Engineer: The target is a glutaredoxin from Pseudomonadota: MSRSVLDQSCIHPSAVSSVGGGYQETLNEVQQALAENSIVVVGMAQNPFCRKARQQLQKSGHSFCDLSYGSYFSQWHRRLAIKLWSGWPSLPMVFVNGVLIGGANELQALASSGELDTLLSDKK

The starting minibinder is: DKEKEAKLAEVERKLDKVRKKLGKAEAAYQDGSEKDEAAYEAKMKKLLDKENALEFLYADILNQ

Analyst: None of these binders has been made or assayed, so every structure and outcome here is a prediction.

Engineer: What does Phe56→Leu do? The binder's phenylalanine lies against target Lys83, Leu84 and Pro89.

Analyst: It is predicted to be harmless, with no gain, so the starting design stays the incumbent. Leucine only grazes target Leu84, which suggests that the ring's wider contact is dispensable here.

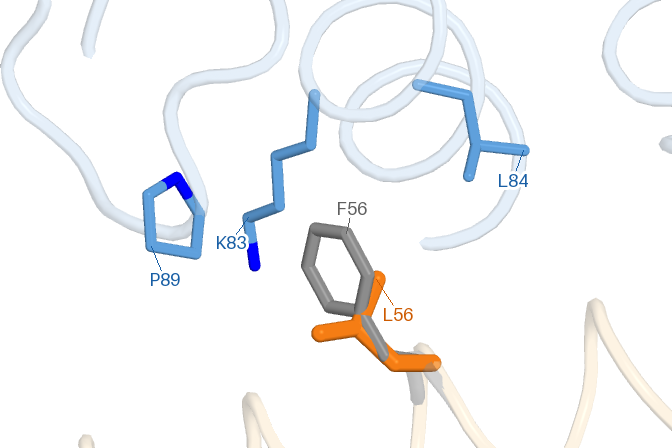
Phe56→Leu beside target Lys83, Leu84 and Pro89, with the old side chain gray, the new one orange and target residues blue. In every panel, a dashed line is a polar contact in that particular model; a bond that most other predictions lack is treated as absent in the text.

Engineer: And Glu51→Phe, Phe56→Tyr and Ala59→Phe together? Besides the Phe56 contacts, Glu51 brushes target Tyr72 and Arg79, and Ala59 brushes target Leu80 and Leu84.

Analyst: The modelled interface deteriorates sharply. Phe51 remains peripheral, Tyr56 keeps only target Leu84, and Phe59 meets target Val19 and Leu84. Two neighboring rings may crowd this patch, but no substitution can be blamed individually.

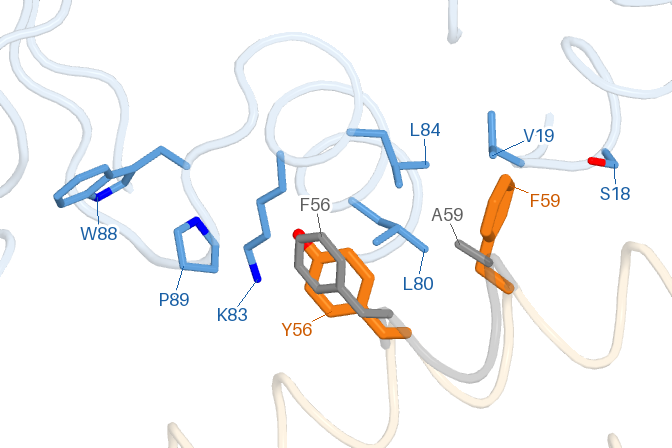
Phe56→Tyr and Ala59→Phe near target Val19, Leu80, Lys83, Leu84 and Pro89.

Engineer: Binder Glu26 rests against target Gln46. What about Glu26→Tyr?

Analyst: The modelled interface improves, and this mutant becomes the incumbent. Tyr26 has the same partner, while binder Tyr40 loses its hydrogen bond to target Arg51. A flat, uncharged ring may cover the glutamine better than a carboxylate, which is costly to strip of water.

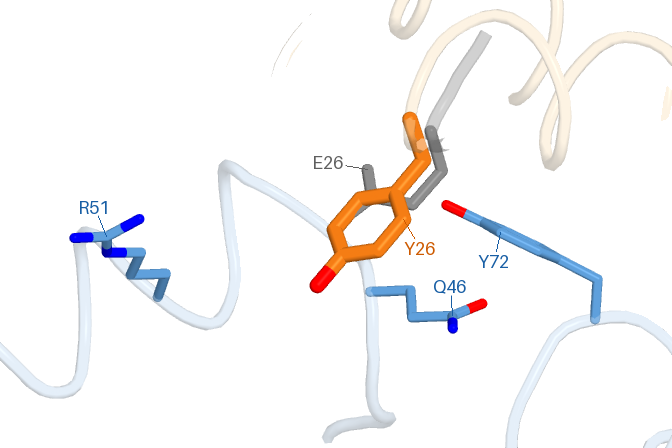
Glu26→Tyr with target Gln46, Arg51 and Tyr72.

Engineer: Next is Glu41→Leu with Asn52→Asp. Glu41 touches target Phe49 and forms a salt bridge with target Lys52. Binder Asn52 hydrogen-bonds to target Lys83 and the backbone of Pro89.

Analyst: The pair is predicted to be helpful, and both carry forward. Leu41 gives up the salt bridge but covers target Pro48 as well as Phe49. Asp52 forms a salt bridge with target Lys83 and sits against Ser90. A nonpolar side chain on a nonpolar patch and an acid beside a lysine both make sense, though their contributions cannot be separated.

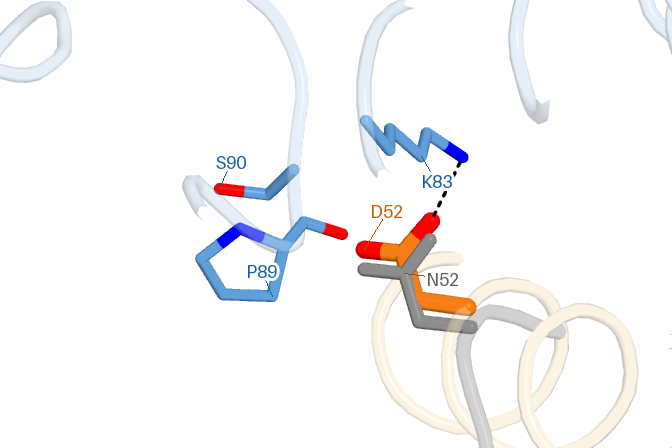
Asn52→Asp with target Lys83, Pro89 and Ser90.

Engineer: How about Lys2→Ala, Asp16→Phe and Gln30→Glu? Asp16 skims target Phe73, and the other two have no lasting contact.

Analyst: The modelled interface is essentially unchanged, so the incumbent stays. Phe16 settles against target Phe73, Glu30 pairs with target Arg51, and Ala2 touches nothing. New contacts evidently need not bring a net gain.

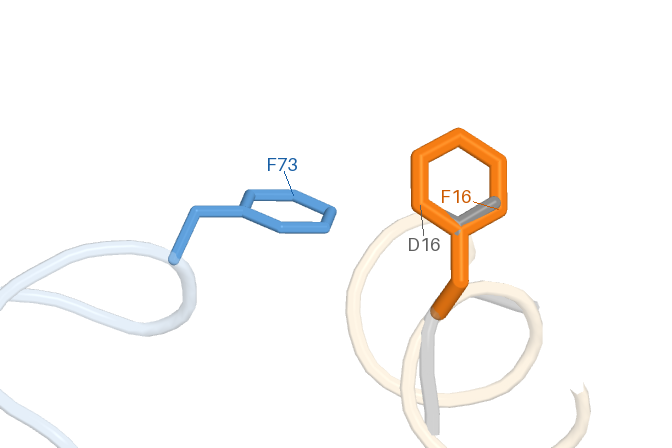
Asp16→Phe beside target Phe73.

Engineer: Suppose Asp16→Phe comes with Lys14→Arg and Lys45→Gln. Lys14 has no steady partner, and Lys45 lies along target Phe49.

Analyst: That combination is predicted to be harmless but no better, and is not kept. Phe16 again meets target Phe73, Arg14 stays free, and Gln45 retains target Phe49. That contact probably relies on the side chain's carbons more than its charge.

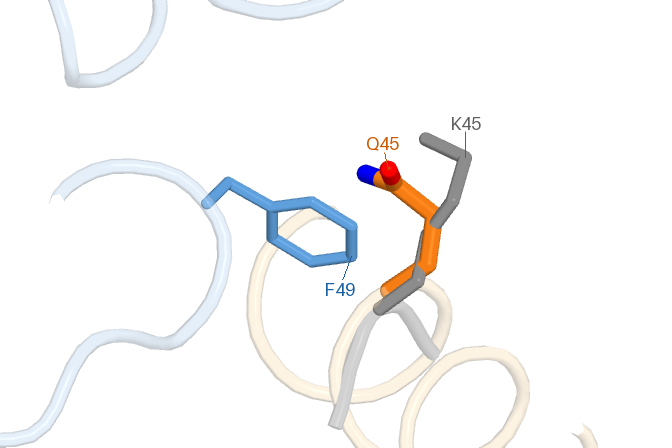
Lys45→Gln beside target Phe49.

Engineer: Now Arg19→Ile, Glu55→Ile and Ala59→Tyr. Arg19 lies across target Tyr72, Phe73 and Trp76 and hydrogen-bonds to the Tyr72 backbone, though it is near the like-charged target Arg79. Glu55 touches target Trp76 and Leu80 and pairs with Lys83. Ala59 now contacts target Leu84.

Analyst: These are predicted to be very harmful. The mutant has no reliable placement on the target, so its contacts cannot be read. Losing two polar anchors while adding bulk at position 59 is a plausible cause.

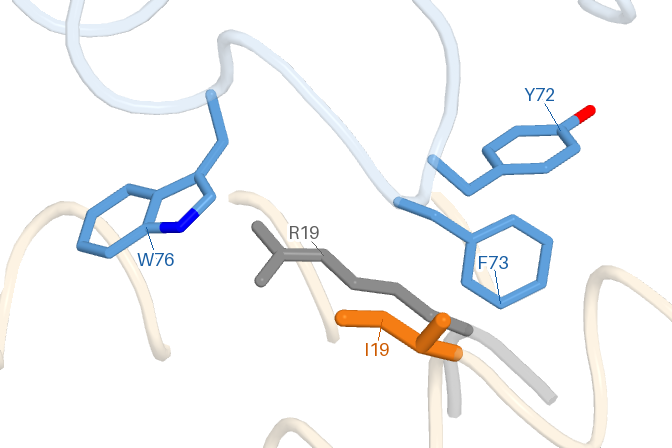
Arg19→Ile with target Tyr72, Phe73 and Trp76.

Engineer: What of Leu15→Phe with Gly23→Met? Leu15 leans on target Trp76, and Gly23 is just within reach of target Tyr72.

Analyst: The modelled interface deteriorates. Phe15 keeps the tryptophan, Met23 reaches target Tyr72 and Phe73, and binder Asn63 gains a hydrogen bond to target Ser14. However, binder Glu55 loses target Trp76. The larger ring may disturb the fit there, though the methionine could also contribute.

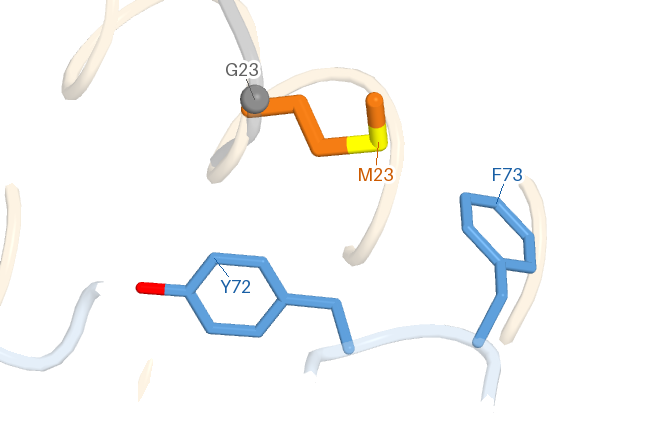
Gly23→Met with target Tyr72 and Phe73.

Engineer: Take Arg19→Ile with Phe56→Leu, changing the residues on the target's Tyr72–Phe73–Trp76 cluster and its Lys83–Leu84–Pro89 patch.

Analyst: This pair is predicted to be harmful. Ile19 keeps target Tyr72 and Phe73 but loses Trp76 and the backbone hydrogen bond, while Leu56 makes only glancing contacts. Since Phe56→Leu was tolerated in the starting design, losing the arginine is the likelier cause.

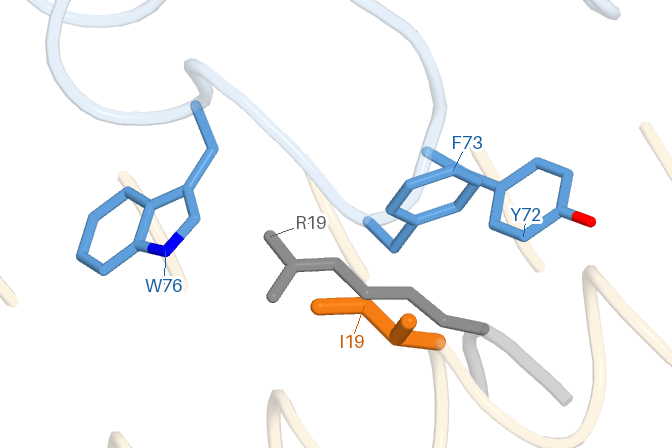
Arg19→Ile beside target Tyr72, Phe73 and Trp76.

Engineer: What does Asp16→Phe do alone, given the aspartate's faint contact with target Phe73?

Analyst: The modelled interface holds level, and the incumbent stands. The two phenylalanines do meet, but perhaps too near the rim to matter much.

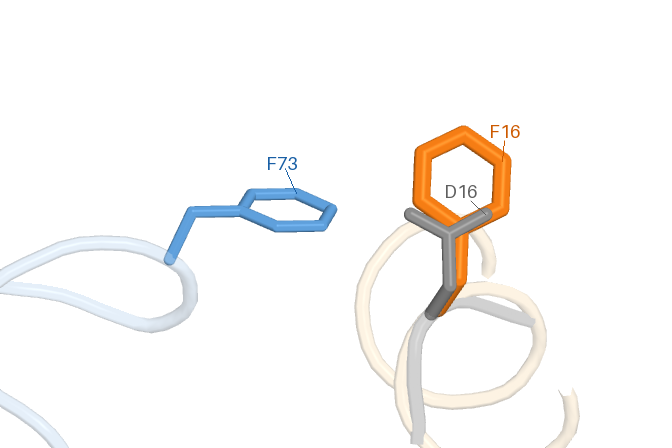
Asp16→Phe next to target Phe73.

Engineer: Consider Arg19→Met, Lys20→Glu and Asn63→Asp. Arg19 spans the aromatic cluster, Lys20 grazes target Phe73, and Asn63 touches target Ala15 and hydrogen-bonds to Ser18.

Analyst: Here the modelled interface deteriorates greatly. Met19 holds target Tyr72 and Trp76 but loses Phe73 and the backbone bond. Glu20 remains marginal, and Asp63 bonds to target His12 and Ser14 instead. Methionine's inability to donate that hydrogen bond may matter, but the other substitutions could share the blame.

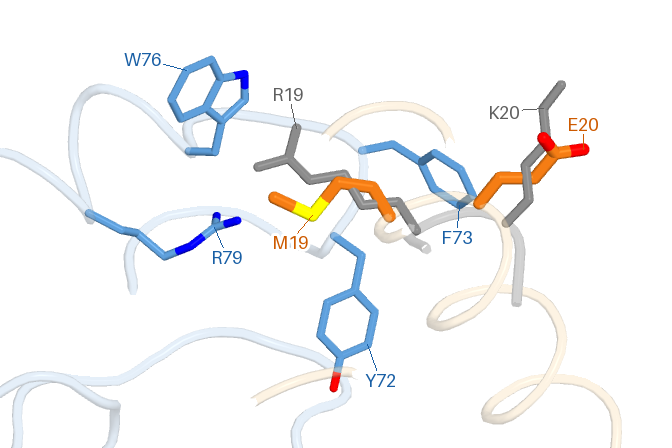
Arg19→Met and Lys20→Glu with target Tyr72, Phe73, Trp76 and Arg79.

Engineer: And the charge reversal Glu51→Lys, where the glutamate only skirts target Tyr72 and Arg79?

Analyst: It is predicted to be harmless, without displacing the incumbent. Lys51 lies against target Tyr72 but approaches the positive target Lys83, and binder Glu55 loses target Leu80. Gains and losses may cancel.

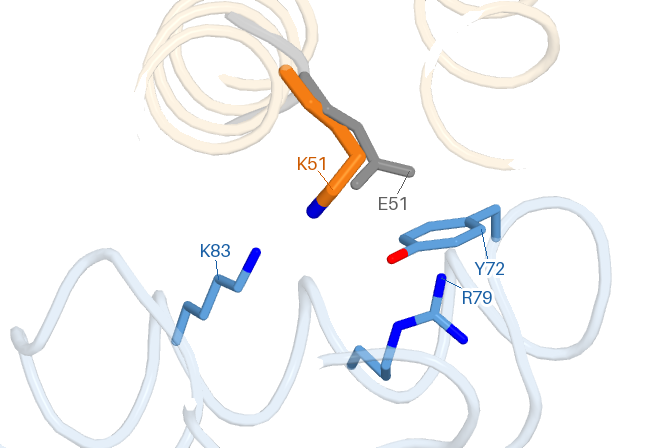
Glu51→Lys with target Tyr72, Arg79 and Lys83.

Engineer: What happens with Lys14→Arg, Asp16→Phe and Leu48→Ile? Lys14 is free, Asp16 skims target Phe73, and Leu48 contacts target Phe49.

Analyst: The modelled interface improves, and all three enter the incumbent. Arg14 stays free, Phe16 meets target Phe73, and Ile48 keeps target Phe49. Elsewhere, binder Asp52 gains a hydrogen bond to target Ser90, binder Met44 contacts target Tyr72, and binder Leu62 contacts target Val19. The first two substitutions brought no gain in earlier mutants, so branched isoleucine may be seating the helix better, but it is never tested alone.

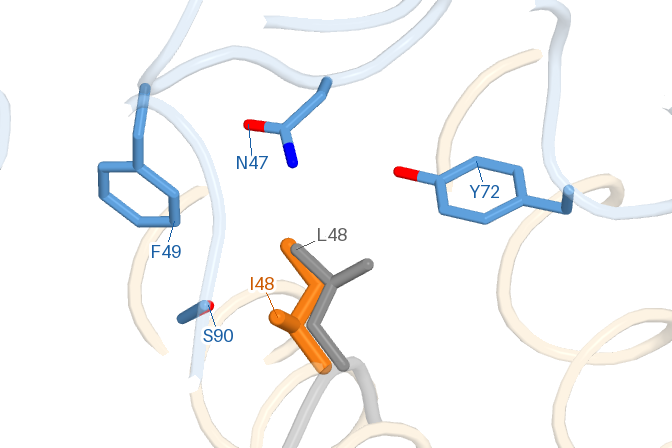
Leu48→Ile among target Asn47, Phe49, Tyr72 and Ser90.

Engineer: Then Leu22→Met, Glu51→Asp and Phe56→Tyr? Leu22 rests on target Tyr72, Glu51 brushes target Tyr72 and Arg79, and Phe56 covers target Lys83, Leu84 and Pro89.

Analyst: Together they are predicted to be severely harmful. Met22 keeps its partner, Asp51 has none, and Tyr56 retains only target Pro89. Binder Glu55 loses target Trp76 and Leu80, while binder Glu12 and Phe16 pick up that tryptophan. Both mutants with Tyr56 fare badly, so its hydroxyl may fit poorly on this largely nonpolar patch, although neither isolates it.

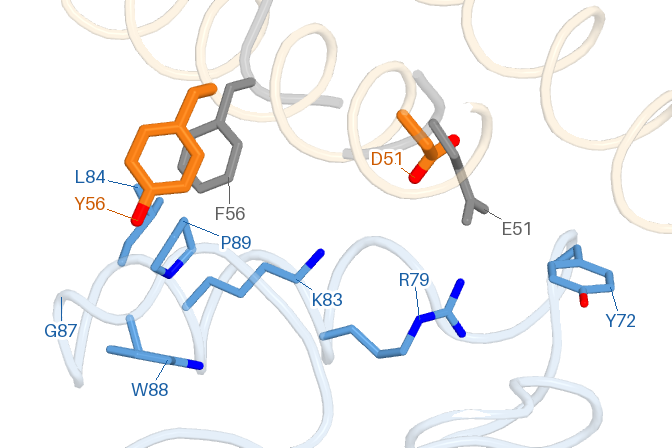
Phe56→Tyr and Glu51→Asp with target Tyr72, Arg79, Lys83, Leu84 and Pro89.

Engineer: How do Ile48→Phe, Glu51→Leu and Leu62→Lys fare? Ile48 touches target Phe49, Glu51 sits at the edge of target Tyr72 and Arg79, and Leu62 touches target Val19.

Analyst: There is no appreciable change in the modelled interface, and the incumbent remains. Phe48 spreads over target Met44, Asn47, Phe49 and Tyr72, while Leu51 and Lys62 have no steady partners. Binder Asp52 also loses its hydrogen bond to target Ser90. The ring's wider reach may just offset the losses.

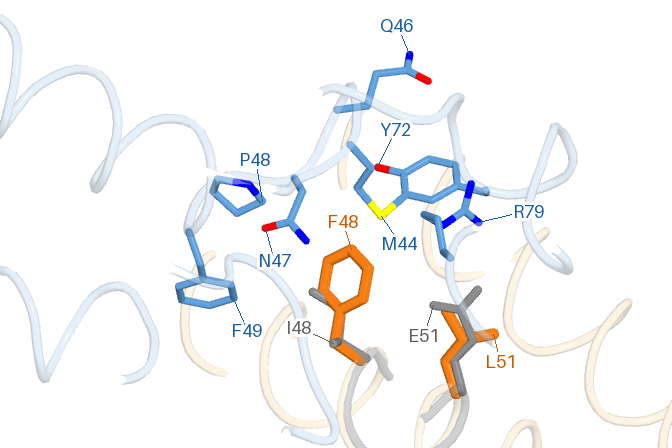
Ile48→Phe and Glu51→Leu with target Met44, Asn47, Phe49, Tyr72 and Arg79.

Engineer: What about Leu15→Phe by itself, at the contact with target Trp76?

Analyst: The substitution is predicted to be harmful. Phe15 still touches the tryptophan, but binder Glu55 again loses it, and binder Leu62 loses target Val19. The ring seems too bulky, gaining no partner while unsettling the other helix.

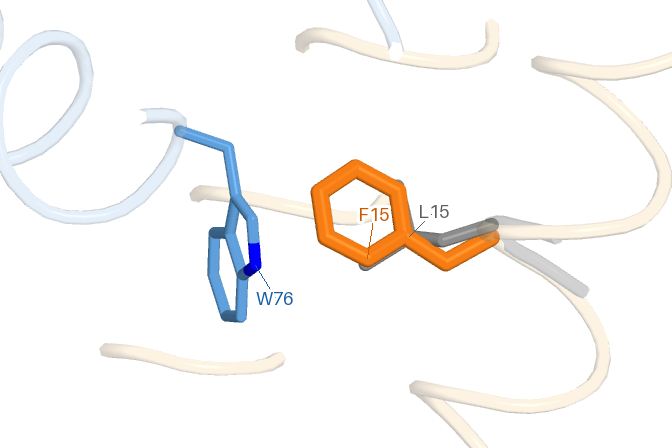
Leu15→Phe beside target Trp76.

Engineer: And Arg19→Ala with Glu55→Leu? Arg19 holds the aromatic cluster and the target Tyr72 backbone, while Glu55 engages target Trp76, Leu80 and Lys83.

Analyst: The modelled interface deteriorates. Ala19 touches target Tyr72 and Phe73 without the hydrogen bond, and Leu55 keeps only target Trp76. Binder Ile48 and Glu51 close in on target Tyr72, and binder Glu12 on target Trp76, but apparently this cannot replace the lost polar links.

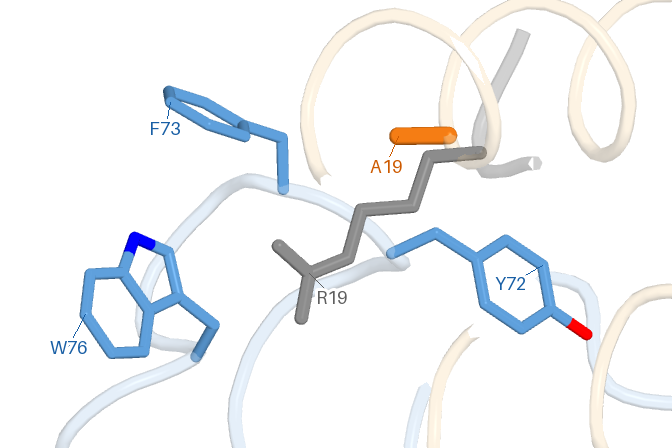
Arg19→Ala with target Tyr72, Phe73 and Trp76.

Engineer: Which design is best overall?

Analyst: The incumbent, carrying Lys14→Arg, Asp16→Phe, Glu26→Tyr, Glu41→Leu, Leu48→Ile and Asn52→Asp. Its modelled interface is confidently placed and greatly improved over the start: DKEKEAKLAEVERRLFKVRKKLGKAYAAYQDGSEKDEAAYLAKMKKLIDKEDALEFLYADILNQ

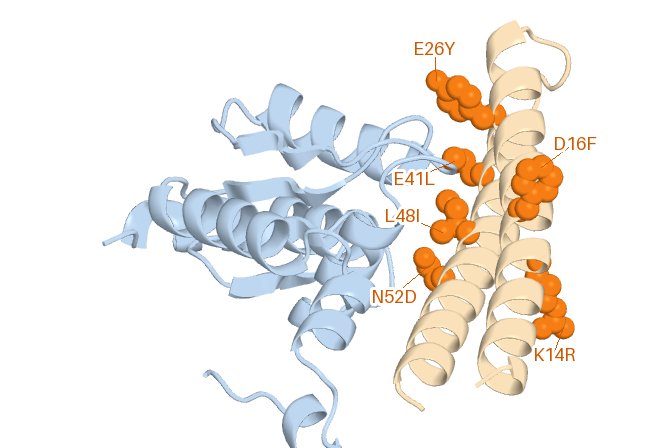
The final complex, with the target pale blue, the binder pale orange and side chains that differ from the start as orange spheres.

Engineer: So what does this target want from a binder?

Analyst: Around target Tyr72, Phe73 and Trp76, the predictions favor leucine at binder position 15 and arginine at 19, which both covers the rings and bonds to the backbone. Every mutant lacking that arginine does worse, though all carry other substitutions. Binder Leu22, Tyr58 and the optional Phe16 complete that contact.

At target Pro48 and Phe49, they favor nonpolar side chains such as binder Leu41, Met44 and Ile48, with Tyr26 against nearby target Gln46. At target Lys83, they favor two acids, binder Asp52 and Glu55, beside phenylalanine or leucine at 56. Binder positions 45 and 51 appear more forgiving.

They argue against phenylalanine at 15 and, less certainly because the substitutions come in groups, against tyrosine at 56, large rings at 59, and nonpolar replacements for Arg19 or Glu55.